The target is a bacterial BrnT family toxin.

Target sequence: MARFEFDEDKSKANQEKHGIDFLVAQELWEDTDLLEIQAKSNDELRFLVIGIIGAIHWSAVITYRNESIRLISVRRARKKEIALYES

Starting nanobody, numbered sequentially along its chain: QVQLQESGGGLVQPGGSLRLSCAASGSTFSIIGIGWYRQAPGKQREQVATISSRGNTNYADSVKGRFTISRDNAKNTVYLQMNSLKPEDTAVYYCNAYYLEDNLDIYDSWGQGTQVTVSS

Backbone model:
Amino acid sequence: MARFEFDEDKSKANQEKHGIDFLVAQELWEDTDLLEIQAKSNDELRFLVIGIIGAIHWSAVITYRNESIRLISVRRARKKEIALYES
Amino acid sequence: QVQLQESGGGLVQPGGSLRLSCAASGSTFSIIGIGWYRQAPGKQREQVATISSRGNTNYADSVKGRFTISRDNAKNTVYLQMNSLKPEDTAVYYCNAYYLEDNLDIYDSWGQGTQVTVSS
């Protein structure tokens, strides 16, 4: 069972800016076609996650911490992200 | 910016084989999807073989069973093994990749192409 972490203040700011909080964003992990792409970096490994909630595509930035998923940001998916999700 | 460099093209007799390589280089990046395309004189560029963002391979009907796409993530390189080559396979072969940079933005790049000529 996936476990989630997030900063409550960032979740509230995300709702105000992007129209989704990090509780609702967890529904992305119900998408059996969820696409996860690892971003290489010199620091903490981050992932771009692209999926659907209802009829809307979303893109989330996450990290993994002790098998938990830490949500960093979530926004509507951009055109190239949707194209990759559907390819 | 990621740069793609194709190699391995050349002149080969019908029934022969060639192995194309496409090496990706640049600053910190992750390859998402990648493929081979070709353009023959007087024709539009067409998809030959791809590896999707999900790792699925797709081939044009004209090359199924003869061509194999593969990748080596450690070398950031993708290959096209071309067997049982026919004169109809004569074209400039291009690689194309989608990649993710550290800023979490997605970009794409094309190589400059490598000529494959199949003739007796």
């Amino acid at each position: 069972m996936a476990r989630f972490e997030f900063d409550e203040d960032k979740s509230k700011a995300n709702q105000e800016k992007h129209g989704i909080d990090f509780l609702v964003a967890q529904e992305l992990w119900e998408d059996t076609d969820l696409l996860e792409i690892q971003a290489k970096s010199n620091d903490e490994l981050r992932f771009l996650v692209i999926g659907i909630i209802g009829a809307i595509h979303w893109s989330a930035v996450i990290t993994y911490r002790n098998e938990s998923i830490r949500l960093i940001s979530v926004r509507r998916a951009r055109k190239k992200e949707i194209a990759l999700y559907e390819s | 910016q990621v740069q793609l460099q194709e190699s391995g093209g050349g002149l080969v007799q019908p029934g022969g084989s060639l192995r194309l390589s496409c090496a990706a280089s640049g600053s910190t990046f992750s390859i998402i999807g990648i493929g081979w395309y070709r353009q023959a004189p007087g024709k539009q560029r067409e998809q030959v073989a791809t590896i999707s963002s999900r790792g699925n391979t797709n081939y044009a009907d004209s090359v199924k069973g003869r061509f194999t796409i593969s990748r080596d993530n450690a070398k950031n390189t993708v290959y096209l093994q071309m067997n049982s080559l026919k004169p109809e396979d004569t074209a400039v072969y291009y690689c194309n990749a989608y990649y993710l940079e550290d800023n979490l933005d997605i970009y794409d790049s094309w190589g400059q192409g490598t000529q494959v000529t199949v003739s007796s």

All structures and binding effects described here are computed, and none has been measured.

## Mutant 1: three swaps in CDR3

With Y to F at position 98, E to D at position 101 and Y to E at position 107, predicted binding comes out far weaker than for the starting design. In the original binder, Y98 rests against the target's helical L84, Y107 grazes target K80, and E101 has no lasting contact. The mutant cannot be placed reliably on the target, so its contacts offer no explanation.

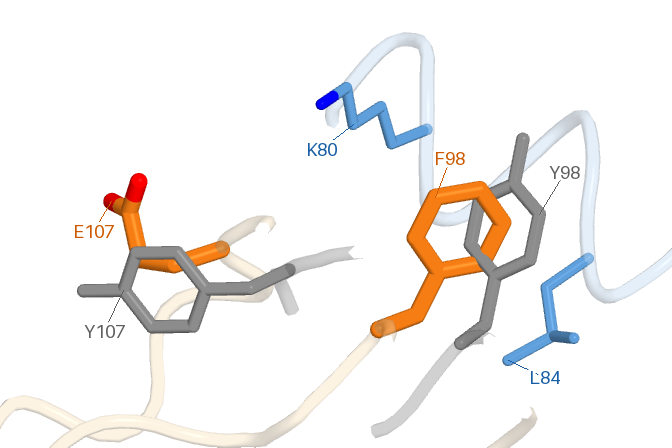
Y to F at position 98 and Y to E at position 107 near target K80 and L84, with old side chains gray, new ones orange and target residues blue. Each close-up shows one of several predicted models, with close polar atoms joined by dashes; the text goes by what most predictions agree on, which may be fewer bonds.

## Mutant 2: position 29

Provided V replaces F at position 29 in CDR1, the binder's hold is predicted to loosen. F29 only brushes target K40, and V29 brushes Q38 instead. The neighbors change more: binder S27 takes over from T28 against K40, S30 loses its hydrogen bond to the target's Q38 backbone, and S53 leaves target L35. The aromatic ring may help shape CDR1.

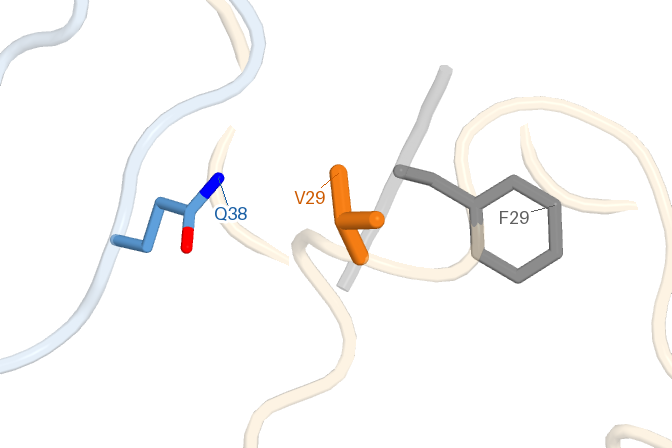
F to V at position 29 near target Q38, with the old binder overlaid on the new pose.

## Mutant 3: positions 28, 100 and 106

Changing T to S at position 28, L to F at position 100 and I to M at position 106 badly hurts predicted binding. Originally, binder T28 lies against target K40, L100 against I37, A39 and L48, and I106 against L48, E81 and L84. No dependable pose emerges for the mutant. Reshaping both CDR3 side chains around target L48 may spoil the fit, but the swaps cannot be judged separately.

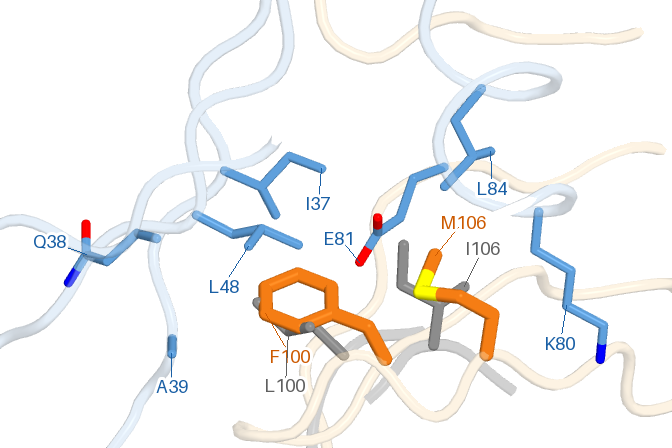
L to F at position 100 and I to M at position 106, overlaid on the earlier pose near target I37, A39, L48 and L84.

## Mutant 4: position 33

For the mutant with G to L at position 33, computed binding strength shrinks sharply. This CDR1 glycine has no steady target contact, and the leucine version finds no convincing placement. A likely reading is that the site needs the room or backbone freedom that glycine provides.

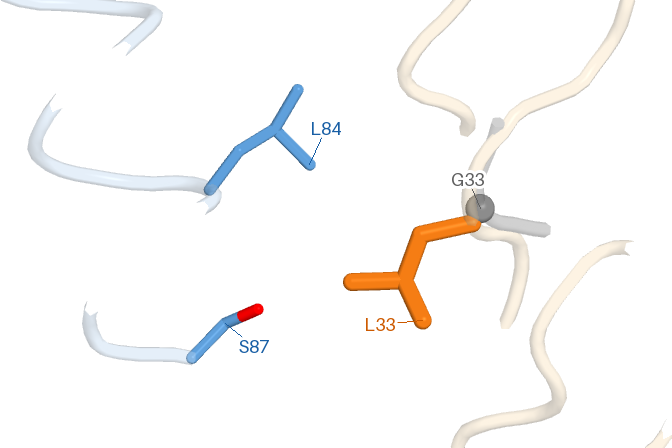
G to L at position 33 near target L84 and S87.

## Mutant 5: position 100

L to I at position 100 yields a binder predicted to be tighter, and this becomes the best design so far. Like leucine, isoleucine sits against target I37, A39 and L48. Its branch lies closer to the backbone, which may suit this hydrophobic patch or steady CDR3. The contacts alone do not explain the gain, since binder S30 loses its hydrogen bond to target Q38 and I106 leaves target E81.

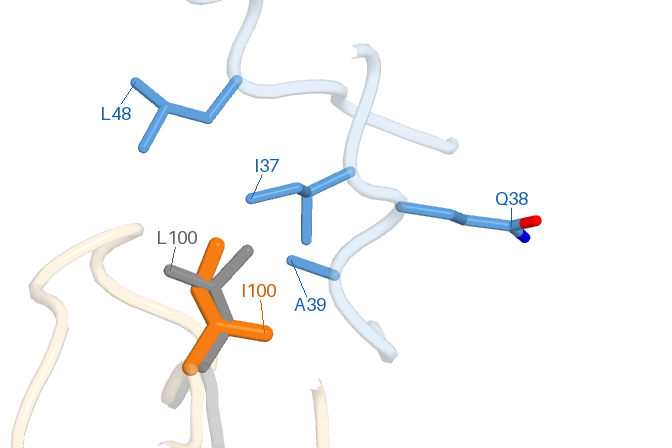
L to I at position 100 beside target I37, Q38, A39 and L48.

## Mutant 6: positions 98, 107 and 108

The binder bearing Y to F at position 98, Y to E at position 107 and D to E at position 108 is expected to stick less well than the best design so far. F98 keeps the tyrosine's packing against target K80 and L84. The salt bridge to K80 moves from binder D108 to E107, leaving the longer E108 with only a glancing contact, while binder I106 also meets K80. The relocated charge pair may be a poorer substitute.

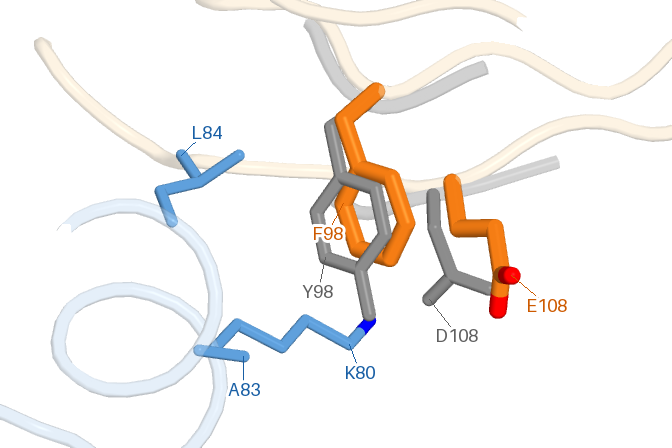
Y to F at position 98 and D to E at position 108 near target K80, A83 and L84.

## Mutant 7: positions 32, 102 and 103

With I to V at position 32, D to G at position 102 and N to P at position 103, modelled binding comes out far weaker than for the best design so far. V32 preserves the packing against target I37 and L84. The backbone hydrogen bond from binder position 102 to target R46 disappears, as does the light touch of position 103 on R46. Glycine followed by proline plausibly reshapes the CDR3 tip, though neither swap is isolated.

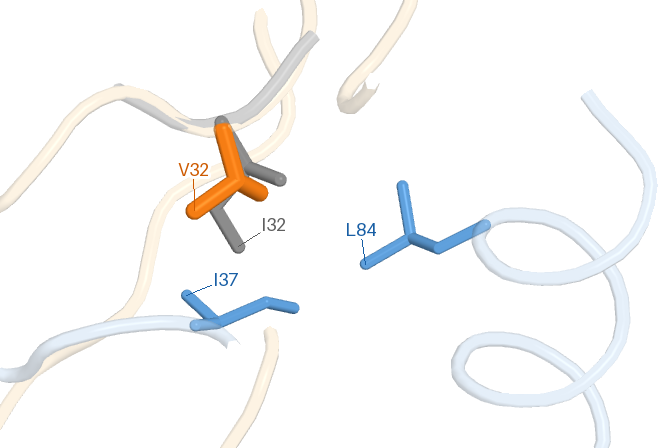
I to V at position 32 beside target I37 and L84.

## Mutant 8: positions 32, 102 and 104

With I to N at position 32, D to Y at position 102 and L to I at position 104 in place, the hold is predicted to loosen greatly. Beforehand, binder I32 contacts target I37 and L84, the D102 backbone bonds to R46, and L104 nestles against A39, R46 and V61. The mutant's pose is uncertain. Polar asparagine seems a poor partner for the nonpolar I37 and L84, but any of the swaps could contribute.

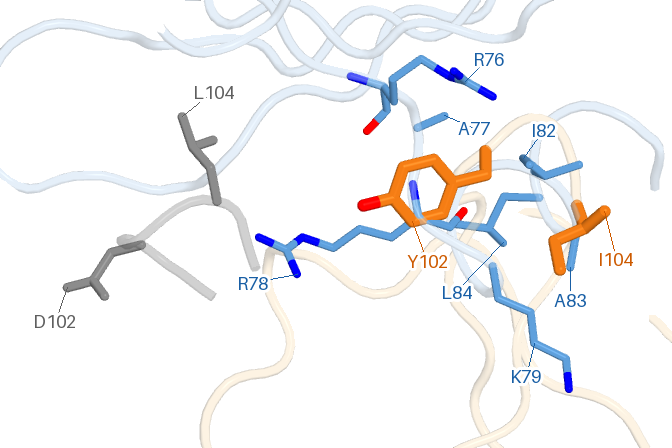
L to I at position 104 and D to Y at position 102, overlaid on the earlier pose, with target R76, R78, K79 and L84 among the residues drawn.

## Mutant 9: positions 54, 100 and 106

Changing R to Y at position 54, I to E at position 100 and I to V at position 106 severely hurts predicted binding. The binder adopts a different pose. R54 in CDR2 had hydrogen bonded to the backbone of target D33 and Y85 and leaned on L35, whereas Y54 merely skims K80. E100 has no stable contact, and V106 trades target L48 and L84 for a brush with K40. A charge facing the hydrophobic patch is probably costly, although its effect is mixed with the other losses.

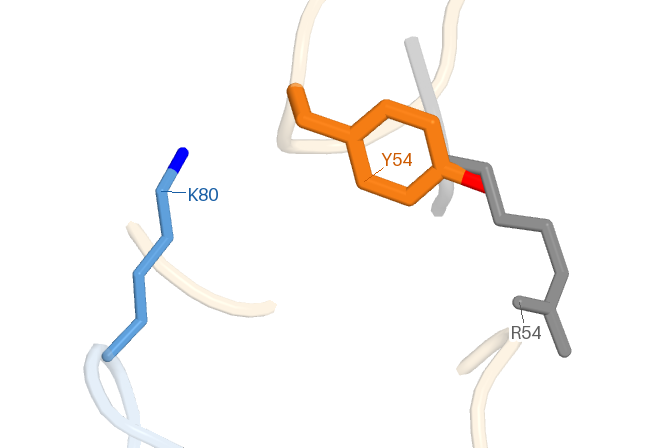
R to Y at position 54 near target K80, with the old binder overlaid on the new pose.

## Mutant 10: position 107

For the mutant with only Y to E at position 107, predicted binding strength stays about level, and the swap is not kept. A faint contact with target K80 becomes a salt bridge. Binder I106 regains target E81, while L104 loses A39. K80 already pairs with binder D108 in the best design so far, so another acid may add little.

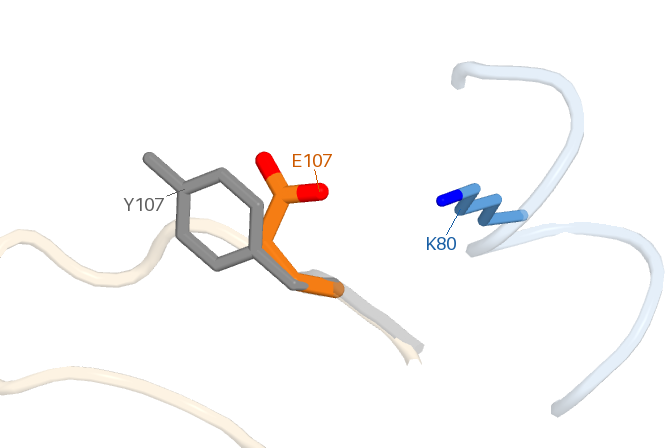
Y to E at position 107 beside target K80.

## Mutant 11: positions 30, 52 and 102

S to T at position 30, S to D at position 52 and D to N at position 102 together yield a far looser binder in the prediction. Before the swaps, binder S30 grazes target Q38 and K40, S52 rests on S87, and D102 makes its backbone bond to R46. The mutant has no trustworthy pose, so the cause stays open despite the modest changes in size.

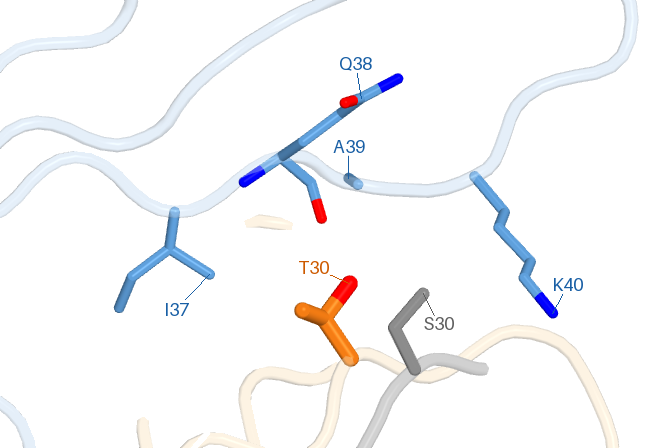
S to T at position 30, overlaid on the earlier pose near target I37, Q38, A39 and K40.

## Mutant 12: position 33 with I100 present

The binder bearing G to L at position 33, now alongside I100, is predicted to stick far worse than the best design so far. L33 reaches target L84, which the glycine did not. However, binder S53 loses its packing on target L35 and its hydrogen bonds to S87 and the L84 backbone. The added bulk appears to push CDR2 off the target, which would also fit mutant 4.

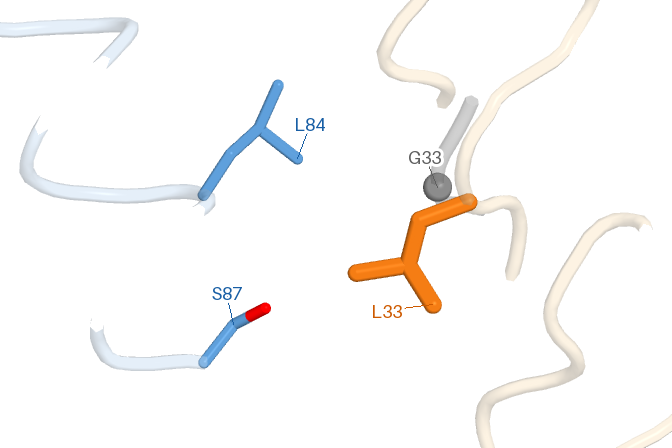
G to L at position 33 beside target L84 and S87.

## Mutant 13: position 102

With D to Y at position 102 alone, computed binding comes out weaker than for the best design so far. The backbone hydrogen bond to target R46 is lost, and the tyrosine only skims K40. Since glycine at this position also lacks the bond, aspartate may hold the loop in the shape needed to form it. Its negative charge could also suit the basic surroundings.

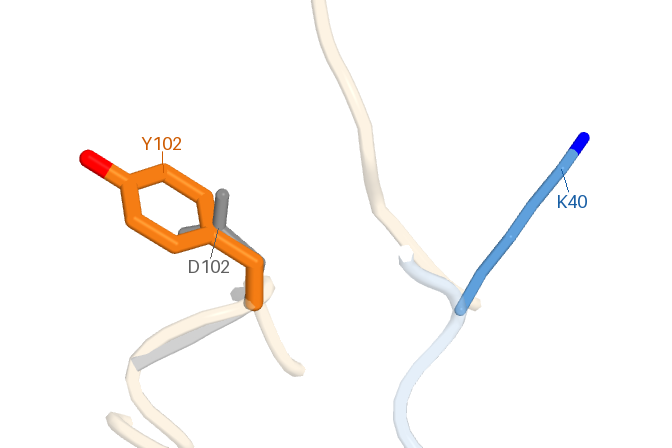
D to Y at position 102 near target K40.

## Mutant 14: positions 30, 32 and 58

Provided S to A at position 30, I to V at position 32 and N to K at position 58 are present, the hold is predicted to tighten. All are carried forward with I100 as the best design so far. A30 grazes target Q38 and K40 as serine did, V32 retains I37 and L84, and position 58 remains without steady contact. Binder I106 gains packing against target K80. These small differences neither explain the gain nor credit one swap, but they suggest that V32 was not the main problem in mutant 7.

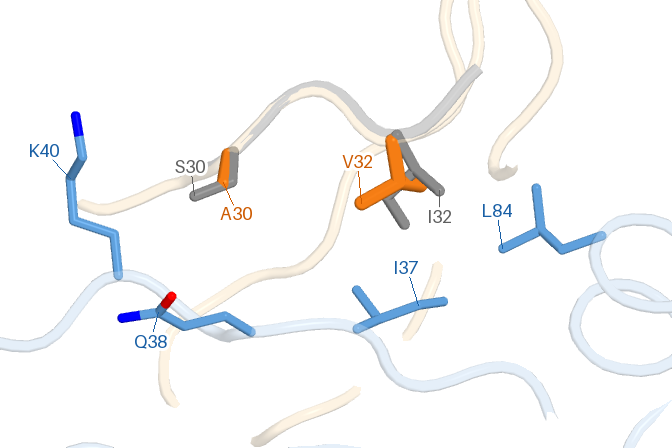
I to V at position 32 and S to A at position 30 near target I37, Q38, K40 and L84.

## Mutant 15: position 98

Changing Y to F at position 98 is about neutral for predicted binding, and the tyrosine stays. Either ring lies against target K80 and L84, so the hydroxyl appears to contribute little.

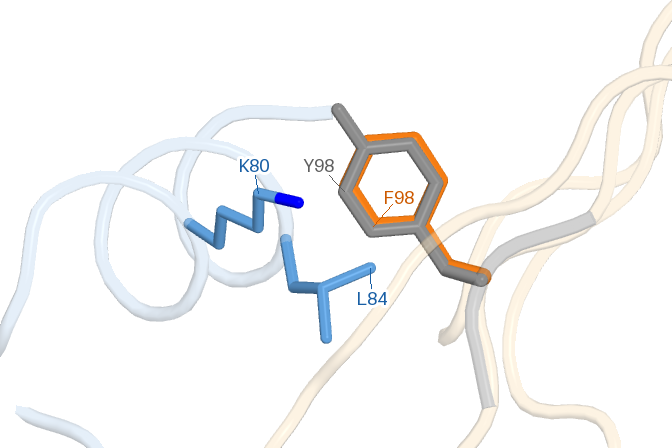
Y to F at position 98 beside target K80 and L84.

## Mutant 16: positions 98, 107 and 108 on the updated binder

For the mutant with Y to F at position 98, Y to E at position 107 and D to E at position 108, predicted binding strength shrinks. As in mutant 6, F98 keeps its packing, E107 takes the salt bridge to target K80, and E108 hardly reaches it. Binder R54 also gains contact with target D33. The swaps at 98 and 107 are each about neutral alone, which points toward position 108, though it is never changed by itself and a combined effect remains possible.

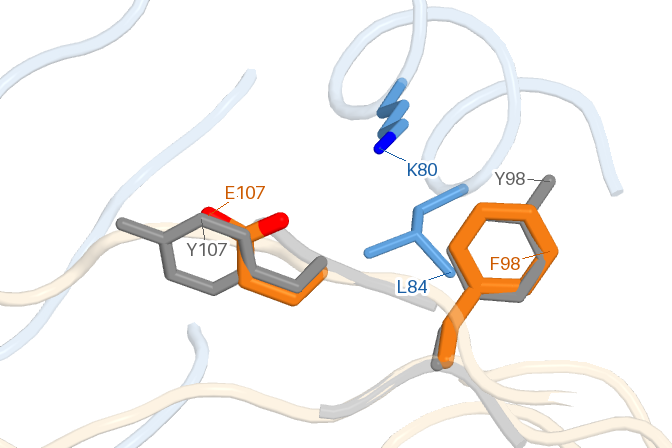
Y to F at position 98 and Y to E at position 107 beside target K80 and L84.

## The resulting design

The best design overall is mutant 14, carrying S to A at position 30, I to V at position 32, N to K at position 58 and L to I at position 100. Its modelled interface is confident, and its predicted binding is far stronger than that of the starting design.

Final sequence: QVQLQESGGGLVQPGGSLRLSCAASGSTFAIVGIGWYRQAPGKQREQVATISSRGNTKYADSVKGRFTISRDNAKNTVYLQMNSLKPEDTAVYYCNAYYIEDNLDIYDSWGQGTQVTVSS

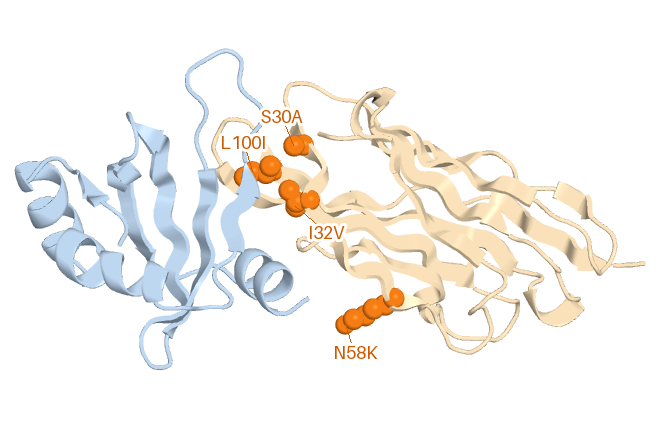
The whole final complex, with the target pale blue, the binder pale orange and side chains that differ from the start shown as orange spheres.

## What the target wants

The predictions favor aliphatic side chains over the target's hydrophobic strands and the adjoining helix. Binder I100 covers I37, A39 and L48, and has the clearest individual support. V32 spans target I37 and L84, L104 reaches A39, R46, F47, L48 and V61, and I106 links L48 to the helix. An aromatic ring at binder position 98, either Y or F, suits target K80 and L84.

Around this core, the favored design pairs binder D105 with target R78 and D108 with K80, and keeps D102 for the backbone bond to R46. In CDR2, small S52 and S53 fit against the target's C-terminal end, while R54 bonds to the backbone of D33 and Y85. In CDR1, T28 rests on target K40.

The predictions argue against leucine in place of binder G33, valine in place of F29 and tyrosine in place of D102. Evidence from combined swaps also cautions against polar or charged residues at positions 32 and 100, an aromatic ring at 100, and lengthening D108. An extra acid at position 107 brings no predicted gain, despite its salt bridge.